# Shaping an antibody against a bacterial STAS domain

The target is a bacterial STAS domain-containing protein, and the binder is an antibody Fv. All structures here are modeled, and every verdict on binding is a prediction drawn from those models, not a measurement.

Target sequence: MTKSLMPEQNLHTPLQEIIEKLVSSTGSGTGLFLDLAELDFEEGAAVALLVDQIKQYLKRDGRLDLFQAPQVLAHNLYRVGLLTHPRLTLTQTRMDEAHAG

Starting design: VH: QVQLQESGPGLVKPSETLSLTCTVSGGSINSSNESWGWIRQPPGKGLEWIGSIFFRGQTNYNPSLKSRVTISVDTSKNQFSLKMNSMTAADTAVYYCARERLVYEDLDSGNNFEYFDYWGQGTLVTVSS VL: QSALTQPPSVSGAPGQRVAISCTGSSANSGALEDVHWYQQLPRTAPKLLIYGNDKRPSGVPDRFSGSQSGTSASLVITGLQPEDEADYFCQSYEALKDVEVFGTGTKVTVL

Predicted complex (target, then binder):
């Protein structure tokens, strides 16, 4: 088991956990699935950081599946040309809360 | 050469829904490096971005308008559309459709630009009883 | 508050130089993403003039130039011509709100 099961010890934000998975994965043709349902951003710099980590992972020949990515993440992946990457897949991208509701 | 043309009613009653269509010619709307936007300009005033539709139907809306705006695409007709609910006199404006082009060099250089390179001629929408 | 600040108007005689500033909001600590500029001649649609801070699309005269310092951008028109009389808008992306933002607009008057 590679992570803590105790809730209080898991003080990492969802962003920190996602980045940790991207950084620790070898990427040599292995697939990585990230559930982003609880991911939210507090600032634009956090979006840019995650986009860069996804870019670095894809450069290591990894395959990446993003489930329920926030709209702002999908838009910023588009802005840097990554949405057309053959090893990147987005499924069920989330809509912003005000528009959806 | 890409050309855009807005179509739709020029007069809308208060509280009703505006429905506009932009027809794209000289290029395919289903491009991975382009998005399609709506911008409006009240008479004598500045430009306000309403929203854009990009890769695989993903949308991005101005937060001040997003609760009443829907942008959609019809690839079979090479068109994209704007619906805006609950129109008021403050929504009287010229409405433009535009292509938002993404230009990038490569993943390593990092120079990516997203800008509106082609605009429709605009259509005046008046909200009046 | 999602607007880039521009002077409302500038003027110059034919042949002169005018400059239009475009400043970001404090929400990004004043930092600007890449800035684009649009020319809007009277009763026409906006037309792309400068993209990526300083790049001219084909067909735009070299008397139009742009620059960006990280917190402010500038459009410069040298050799001002009567046909340059128009409204000019800057535009940038605001990452915090995920929004495309236009400047307040500047009317250039040729005297």
């Amino acid at each position: 088991m590679t992570k803590s099961l105790m809730p209080e010890q898991n003080l990492h934000t969802p962003l920190q956990e996602i980045i940790e998975k991207l950084v620790s994965s070898t990427g040599s043709g292995t697939g990585l699935f990230l559930d982003l349902a609880e991911l939210d951003f507090e600032e634009g710099a956090a979006v840019a950081l995650l986009v860069d980590q996804i870019k670095q992972y894809l450069k290591r020949d990894g395959r990446l599946d993003l489930f329920q990515a926030p709209q702002v993440l999908a838009h910023n992946l588009y802005r840097v040309g990554l949405l057309t990457h053959p090893r990147l897949t987005l499924t069920q991208t989330r809509m912003d809360e005000a528009h959806a509701g | 050469q890409v050309q855009l043309q807005e179509s739709g009613p020029g007069l809308v009653k208060p509280s009703e829904t505006l429905s506009l269509t932009c027809t794209v010619s000289g290029g395919s709307i289903n491009s991975s490096n382009e998005s399609w936007g709506w911008i409006r300009q009240p008479p004598g005033k500045g430009l306000e971005w309403i929203g854009s539709i990009f890769f695989r139907g993903q949308t991005n809306y101005n937060p001040s308008l997003k609760s009443r705006v829907t942008i959609s695409v019809d690839t079979s007709k090479n068109q994209f559309s704007l619906k805006m609910n609950s129109m008021t006199a403050a929504d009287t404006a010229v409405y433009y459709c535009a292509r938002e082009r993404l230009v990038y060099e490569d993943l390593d250089s990092g120079n990516n630009f997203e800008y509106f390179d082609y605009w429709g001629q605009g259509t005046l929408v008046t909200v009046s009883s | 508050q999602s607007a880039l600040t521009q002077p409302p108007s500038v003027s110059g005689a034919p042949g002169q130089r005018v400059a239009i500033s475009c400043t970001g909001s404090s929400a990004n600590s004043g930092a600007l993403e890449d800035v684009h500029w649009y020319q809007q001649l009277p009763r026409t649609a906006p037309k792309l003039l400068i993209y990526g801070n300083d790049k001219r699309p084909s067909g735009v005269p070299d008397r139009f130039s742009g620059s960006q310092s990280g917190t402010s951008a500038s459009l410069v028109i040298t050799g001002l011509q009567p046909e340059d009389e128009a409204d000019y808008f800057c535009q940038s992306y605001e990452a915090l709100k995920d929004v495309e933002v236009f400047g307040t607009g500047t009317k250039v008057t040729v005297l």

Numbering is sequential along each chain. H: and L: mark the antibody's heavy and light chains, and residues without a prefix belong to the target.

The starting design sits across the target helix bearing His75, Tyr78 and Arg79. From CDR-H2, H:Phe54 and H:Phe55 cover parts of this helix and the following loop. CDR-H3 forms salt bridges with Arg79 and Lys59, while CDR-L3 meets Val72, His75, Asn76 and Arg79.

## 1. H:N112W

H:N112W is predicted to destabilize the complex severely. H:Asn112, in CDR-H3, rests against Arg79 and Val80. With tryptophan, the antibody cannot be placed reliably, which suggests that the large ring does not fit there.

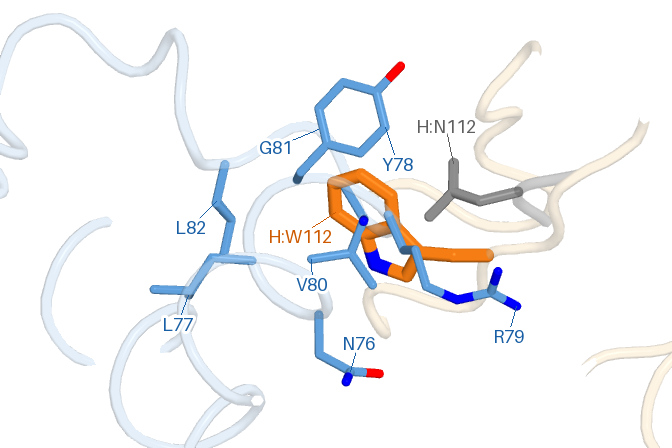
H:N112W is overlaid on the earlier pose near Arg79 and Val80, with the old side chain gray, the new one orange and target residues blue. Dashes in these pictures mark polar contacts in a single prediction; the text follows the consensus of the predictions, so the two can differ.

## 2. H:S32L + L:Y93G

This pair is expected to give a much weaker binder. H:Ser32 only grazes Tyr78 and Thr84, whereas L:Tyr93 lies against His75 and Arg79 and hydrogen-bonds to Asn76. The new pose is uncertain. Losing the tyrosine is the likelier cause, though the two replacements are not separated here.

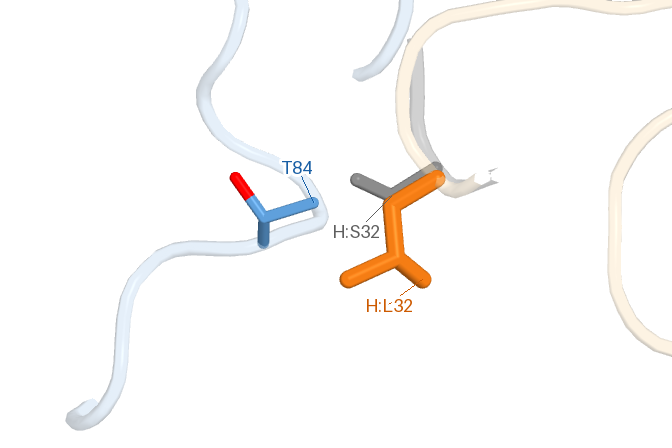
H:S32L is shown beside Thr84, overlaid on the earlier pose.

## 3. H:S35T + H:F54L

These replacements leave predicted stability about the same. In CDR-H1, H:Thr35 engages Tyr78 more fully than serine does. H:Leu54 keeps the phenylalanine's contact with His75 but gives up Tyr78 and Leu83. Hydrogen bonds to Tyr78 and Lys55 appear elsewhere, so gains and losses may cancel. The starting design is retained.

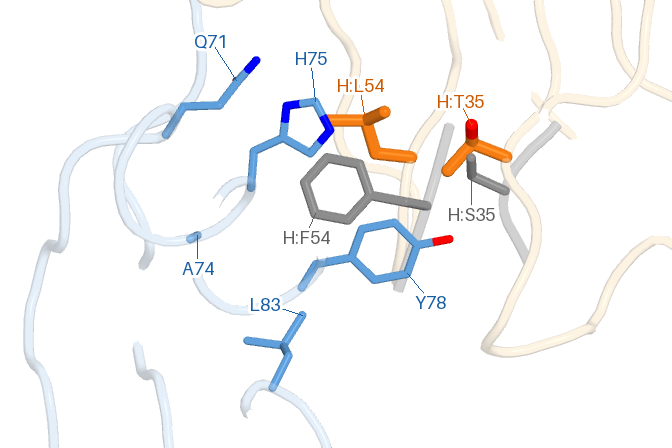
H:F54L and H:S35T are shown with His75, Tyr78 and Leu83.

## 4. H:F55D

H:F55D makes no appreciable difference to predicted binding. Aspartate still meets Leu83 but loses the ring's contact with Thr84, while L:Glu33 gains a salt bridge to Arg79. An aromatic side chain appears dispensable here, although the replacement is not kept.

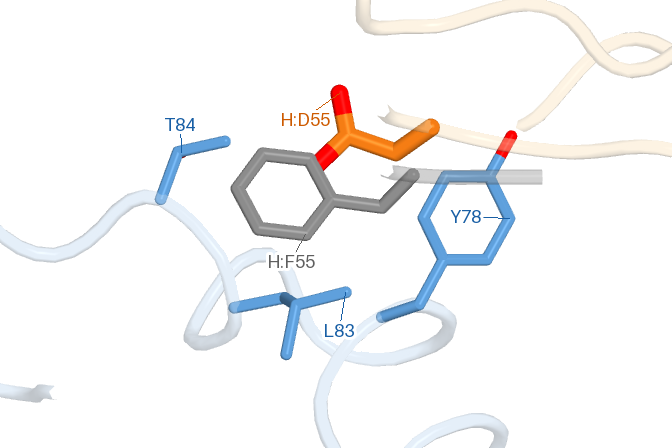
H:F55D is shown with Tyr78, Leu83 and Thr84.

## 5. H:E114F

With H:E114F, the antibody is expected to be a weaker binder. H:Glu114, in CDR-H3, touches Tyr78 and forms a salt bridge with Arg79. Phenylalanine yields no dependable pose, plausibly because it adds bulk while removing the arginine's charged partner.

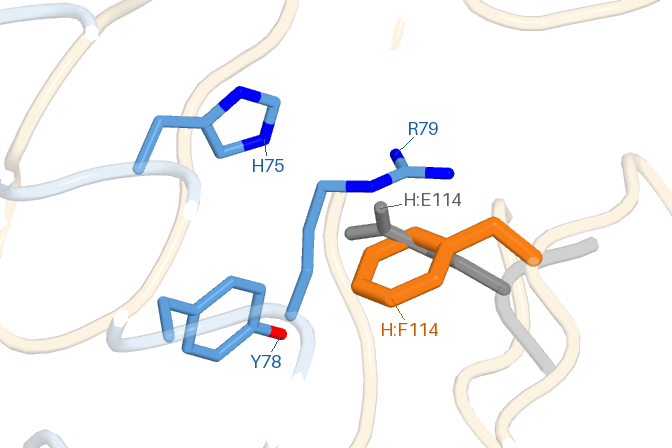
H:E114F is shown with His75, Tyr78 and Arg79.

## 6. H:Y61N + L:D98I

Together these are predicted to destabilize the complex. H:Tyr61 lies against His99, while L:Asp98 contacts Val72 and hydrogen-bonds to His75. Isoleucine's side chain cannot make that bond, and asparagine offers less surface than tyrosine. The new arrangement is unresolved, and either replacement could be responsible.

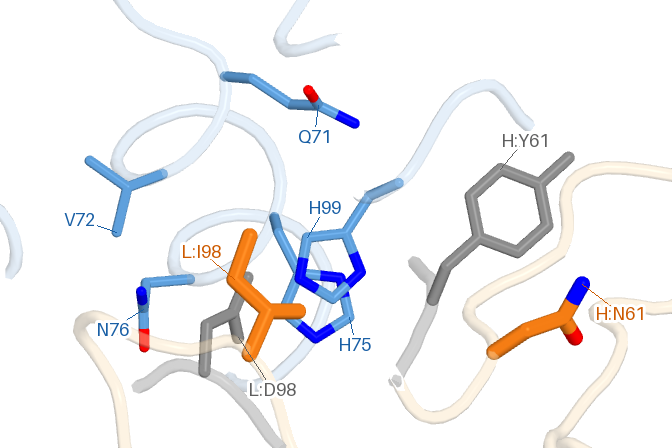
L:D98I and H:Y61N are shown with Val72, His75 and His99.

## 7. H-bonding position in CDR-L3: L:D98Y

A much weaker binder is expected from L:D98Y. The aspartate that nestles against Val72 and His75 gives way to a bulky ring, and the model finds no convincing placement. Both replacements at this position are consistent with a preference for a compact hydrogen-bond acceptor.

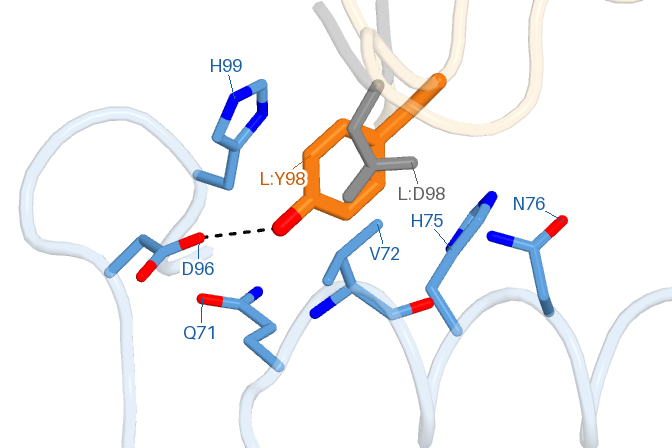
L:D98Y is shown with Gln71, Val72, His75 and Asn76.

## 8. L:Y93D

L:Y93D is predicted to destabilize the complex greatly. An acid near Arg79 might seem attractive, but aspartate lacks the tyrosine's broad face for His75 and Arg79, and probably its reach to Asn76. The pose is again unreliable. As with glycine, losing the ring seems costly. The starting design remains the best design so far.

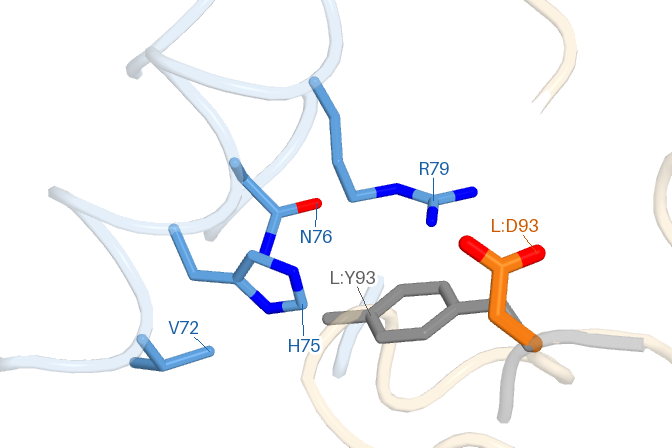
L:Y93D is overlaid on the earlier pose beside His75, Asn76 and Arg79.

## 9. H:N33R

H:N33R is expected to make a stronger binder and becomes the best design so far. At this CDR-H1 position, asparagine and arginine both merely brush Tyr78, so the contacts do not explain the gain.

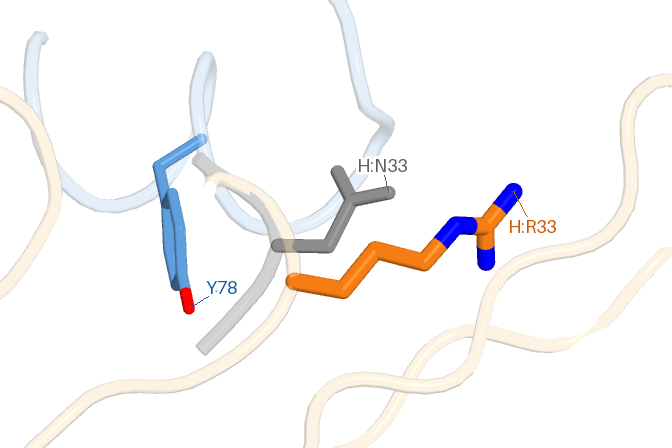
H:N33R is shown beside Tyr78.

## 10. H:E34D + H:G110D

This pair is predicted to stabilize the complex further, and both replacements are carried forward. H:Glu34 has a backbone hydrogen bond to Tyr78, which H:Asp34 only skims. In CDR-H3, H:Gly110 makes no lasting contact, but H:Asp110 forms a salt bridge with Lys55, albeit near the like-charged Asp52. H:Lys66 loses its salt bridge to Asp96. The new charge pair may drive the gain, but neither replacement is tested alone.

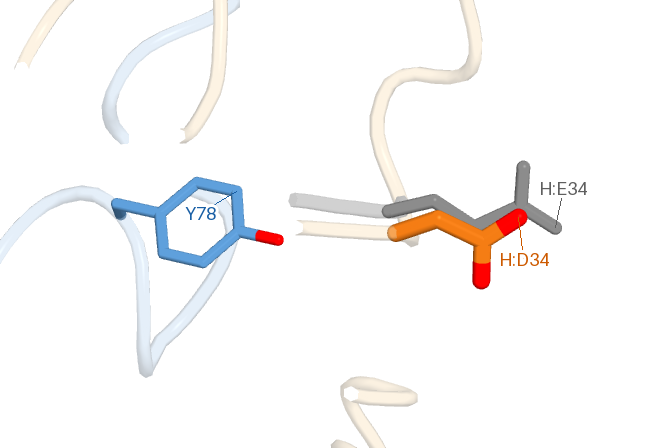
H:E34D is shown beside Tyr78.

## 11. H:S31G

Relative to the best design so far, H:S31G is expected to be a weaker binder and is dropped. Neither residue holds a contact with the target, and H:Lys66 even recovers its salt bridge to Asp96. The contacts leave the loss unexplained, though glycine may loosen CDR-H1.

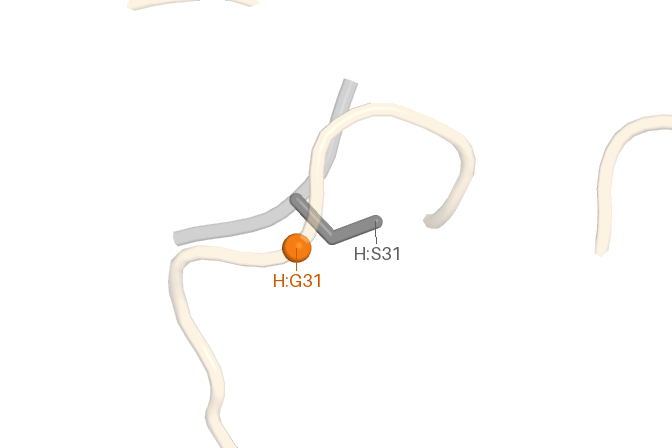
H:S31G is shown with no target residue close enough to draw.

## 12. H:Q58L

H:Q58L is predicted to stabilize the complex and is kept. In CDR-H2, glutamine lightly touches Gln71, Thr93 and Met95, while leucine leans toward Ala74 and Leu83. These greasy neighbors may suit it better, but such faint contacts are thin evidence.

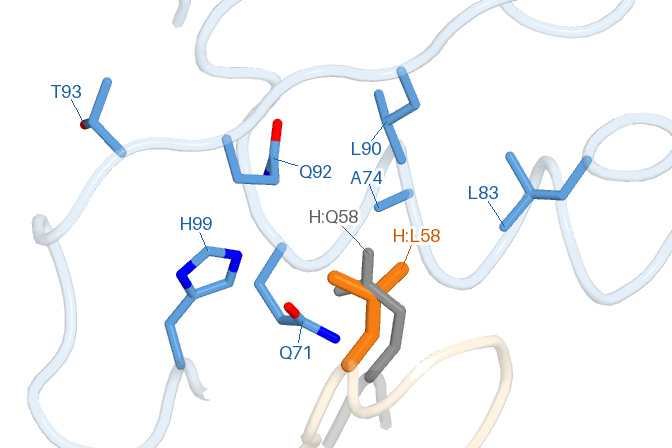
H:Q58L is shown with Gln71, Ala74, Leu83 and Thr93.

## 13. H:S32D

Predicted binding is essentially unchanged by H:S32D. Aspartate settles against Thr84, where serine only grazes Thr84 and Tyr78. The closer contact brings no evident benefit, so serine stays.

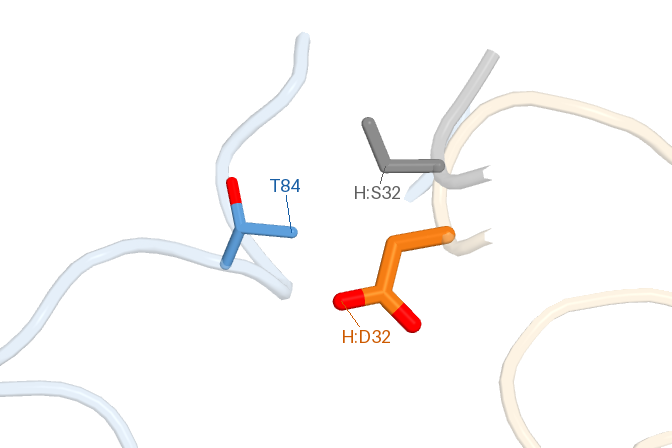
H:S32D is shown beside Thr84.

## 14. H:Y61A + L:A95I

A stronger binder is expected from this pair, which becomes the best design so far. By now H:Tyr61 only brushes Asp96, so alanine sacrifices little contact. In CDR-L3, L:Ala95 hardly reaches Gly44 and Val72, whereas L:Ile95 sits against Gly44 and Val47. L:Tyr93 also gains a hydrogen bond to His75. Filling the nonpolar patch is a plausible explanation, though the replacements share the credit.

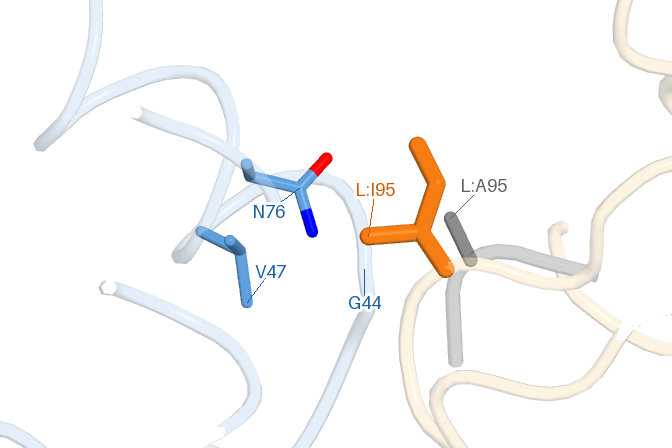
L:A95I is shown with Gly44, Val47 and Asn76.

## 15. H:F54Y + H:Y104F

These replacements leave predicted stability roughly level and are not kept. H:Tyr54 preserves the contacts with His75 and Tyr78 and adds a hydrogen bond to the His75 backbone. H:Phe104 covers Val80 and Gly81 just as tyrosine does. The rings may matter more than the hydroxyls.

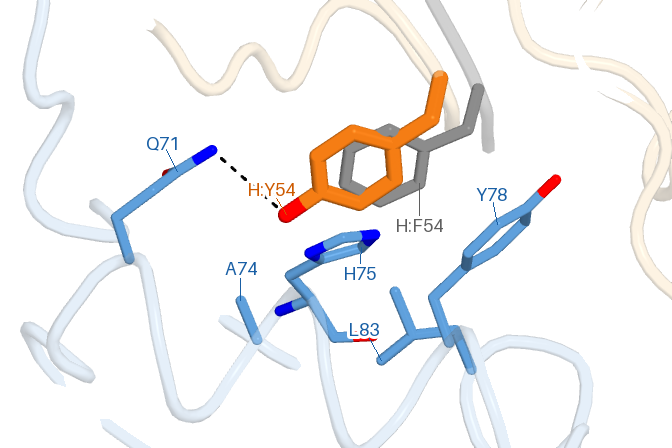
H:F54Y is shown with Ala74, His75 and Tyr78.

## The final design and what the target wants

The best design overall is design 14, carrying H:N33R + H:E34D + H:Q58L + H:Y61A + H:G110D + L:A95I. Its interface is modeled with confidence, and it is expected to be a much stronger binder than the starting design.

Final design: VH: QVQLQESGPGLVKPSETLSLTCTVSGGSINSSRDSWGWIRQPPGKGLEWIGSIFFRGLTNANPSLKSRVTISVDTSKNQFSLKMNSMTAADTAVYYCARERLVYEDLDSDNNFEYFDYWGQGTLVTVSS VL: QSALTQPPSVSGAPGQRVAISCTGSSANSGALEDVHWYQQLPRTAPKLLIYGNDKRPSGVPDRFSGSQSGTSASLVITGLQPEDEADYFCQSYEILKDVEVFGTGTKVTVL

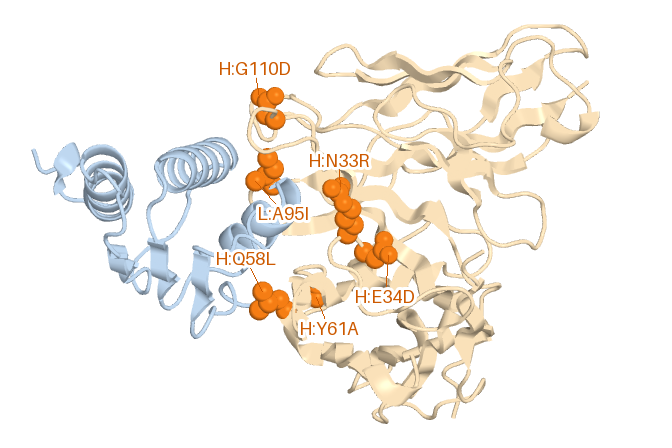
The final complex shows the target in pale blue, the binder in pale orange and side chains that differ from the start as orange spheres.

The predictions favor a binder centered on His75, Tyr78 and Arg79. They support an aromatic ring at L:Tyr93, a compact acceptor at L:Asp98 for His75, an acid at H:Glu114 for Arg79, and a modest side chain at H:Asn112. H:Phe54 and H:Phe55 cover this region too, but appear more tolerant of replacement.

Around that core, the models favor aliphatic side chains at H:Leu58, which ends up against Thr93, and probably at L:Ile95, against Gly44 and Val47. CDR-H3 holds the other flank through backbone hydrogen bonds to Lys55 and a salt bridge from H:Asp108 to Lys59. The H:Asp110 salt bridge is less certain, since it is not among the final design's main contacts. H:Arg33 is favored for reasons the contacts do not reveal.

The predictions argue against bulky rings in place of H:Asn112, H:Glu114 or L:Asp98, against small residues in place of L:Tyr93, and against glycine in place of H:Ser31.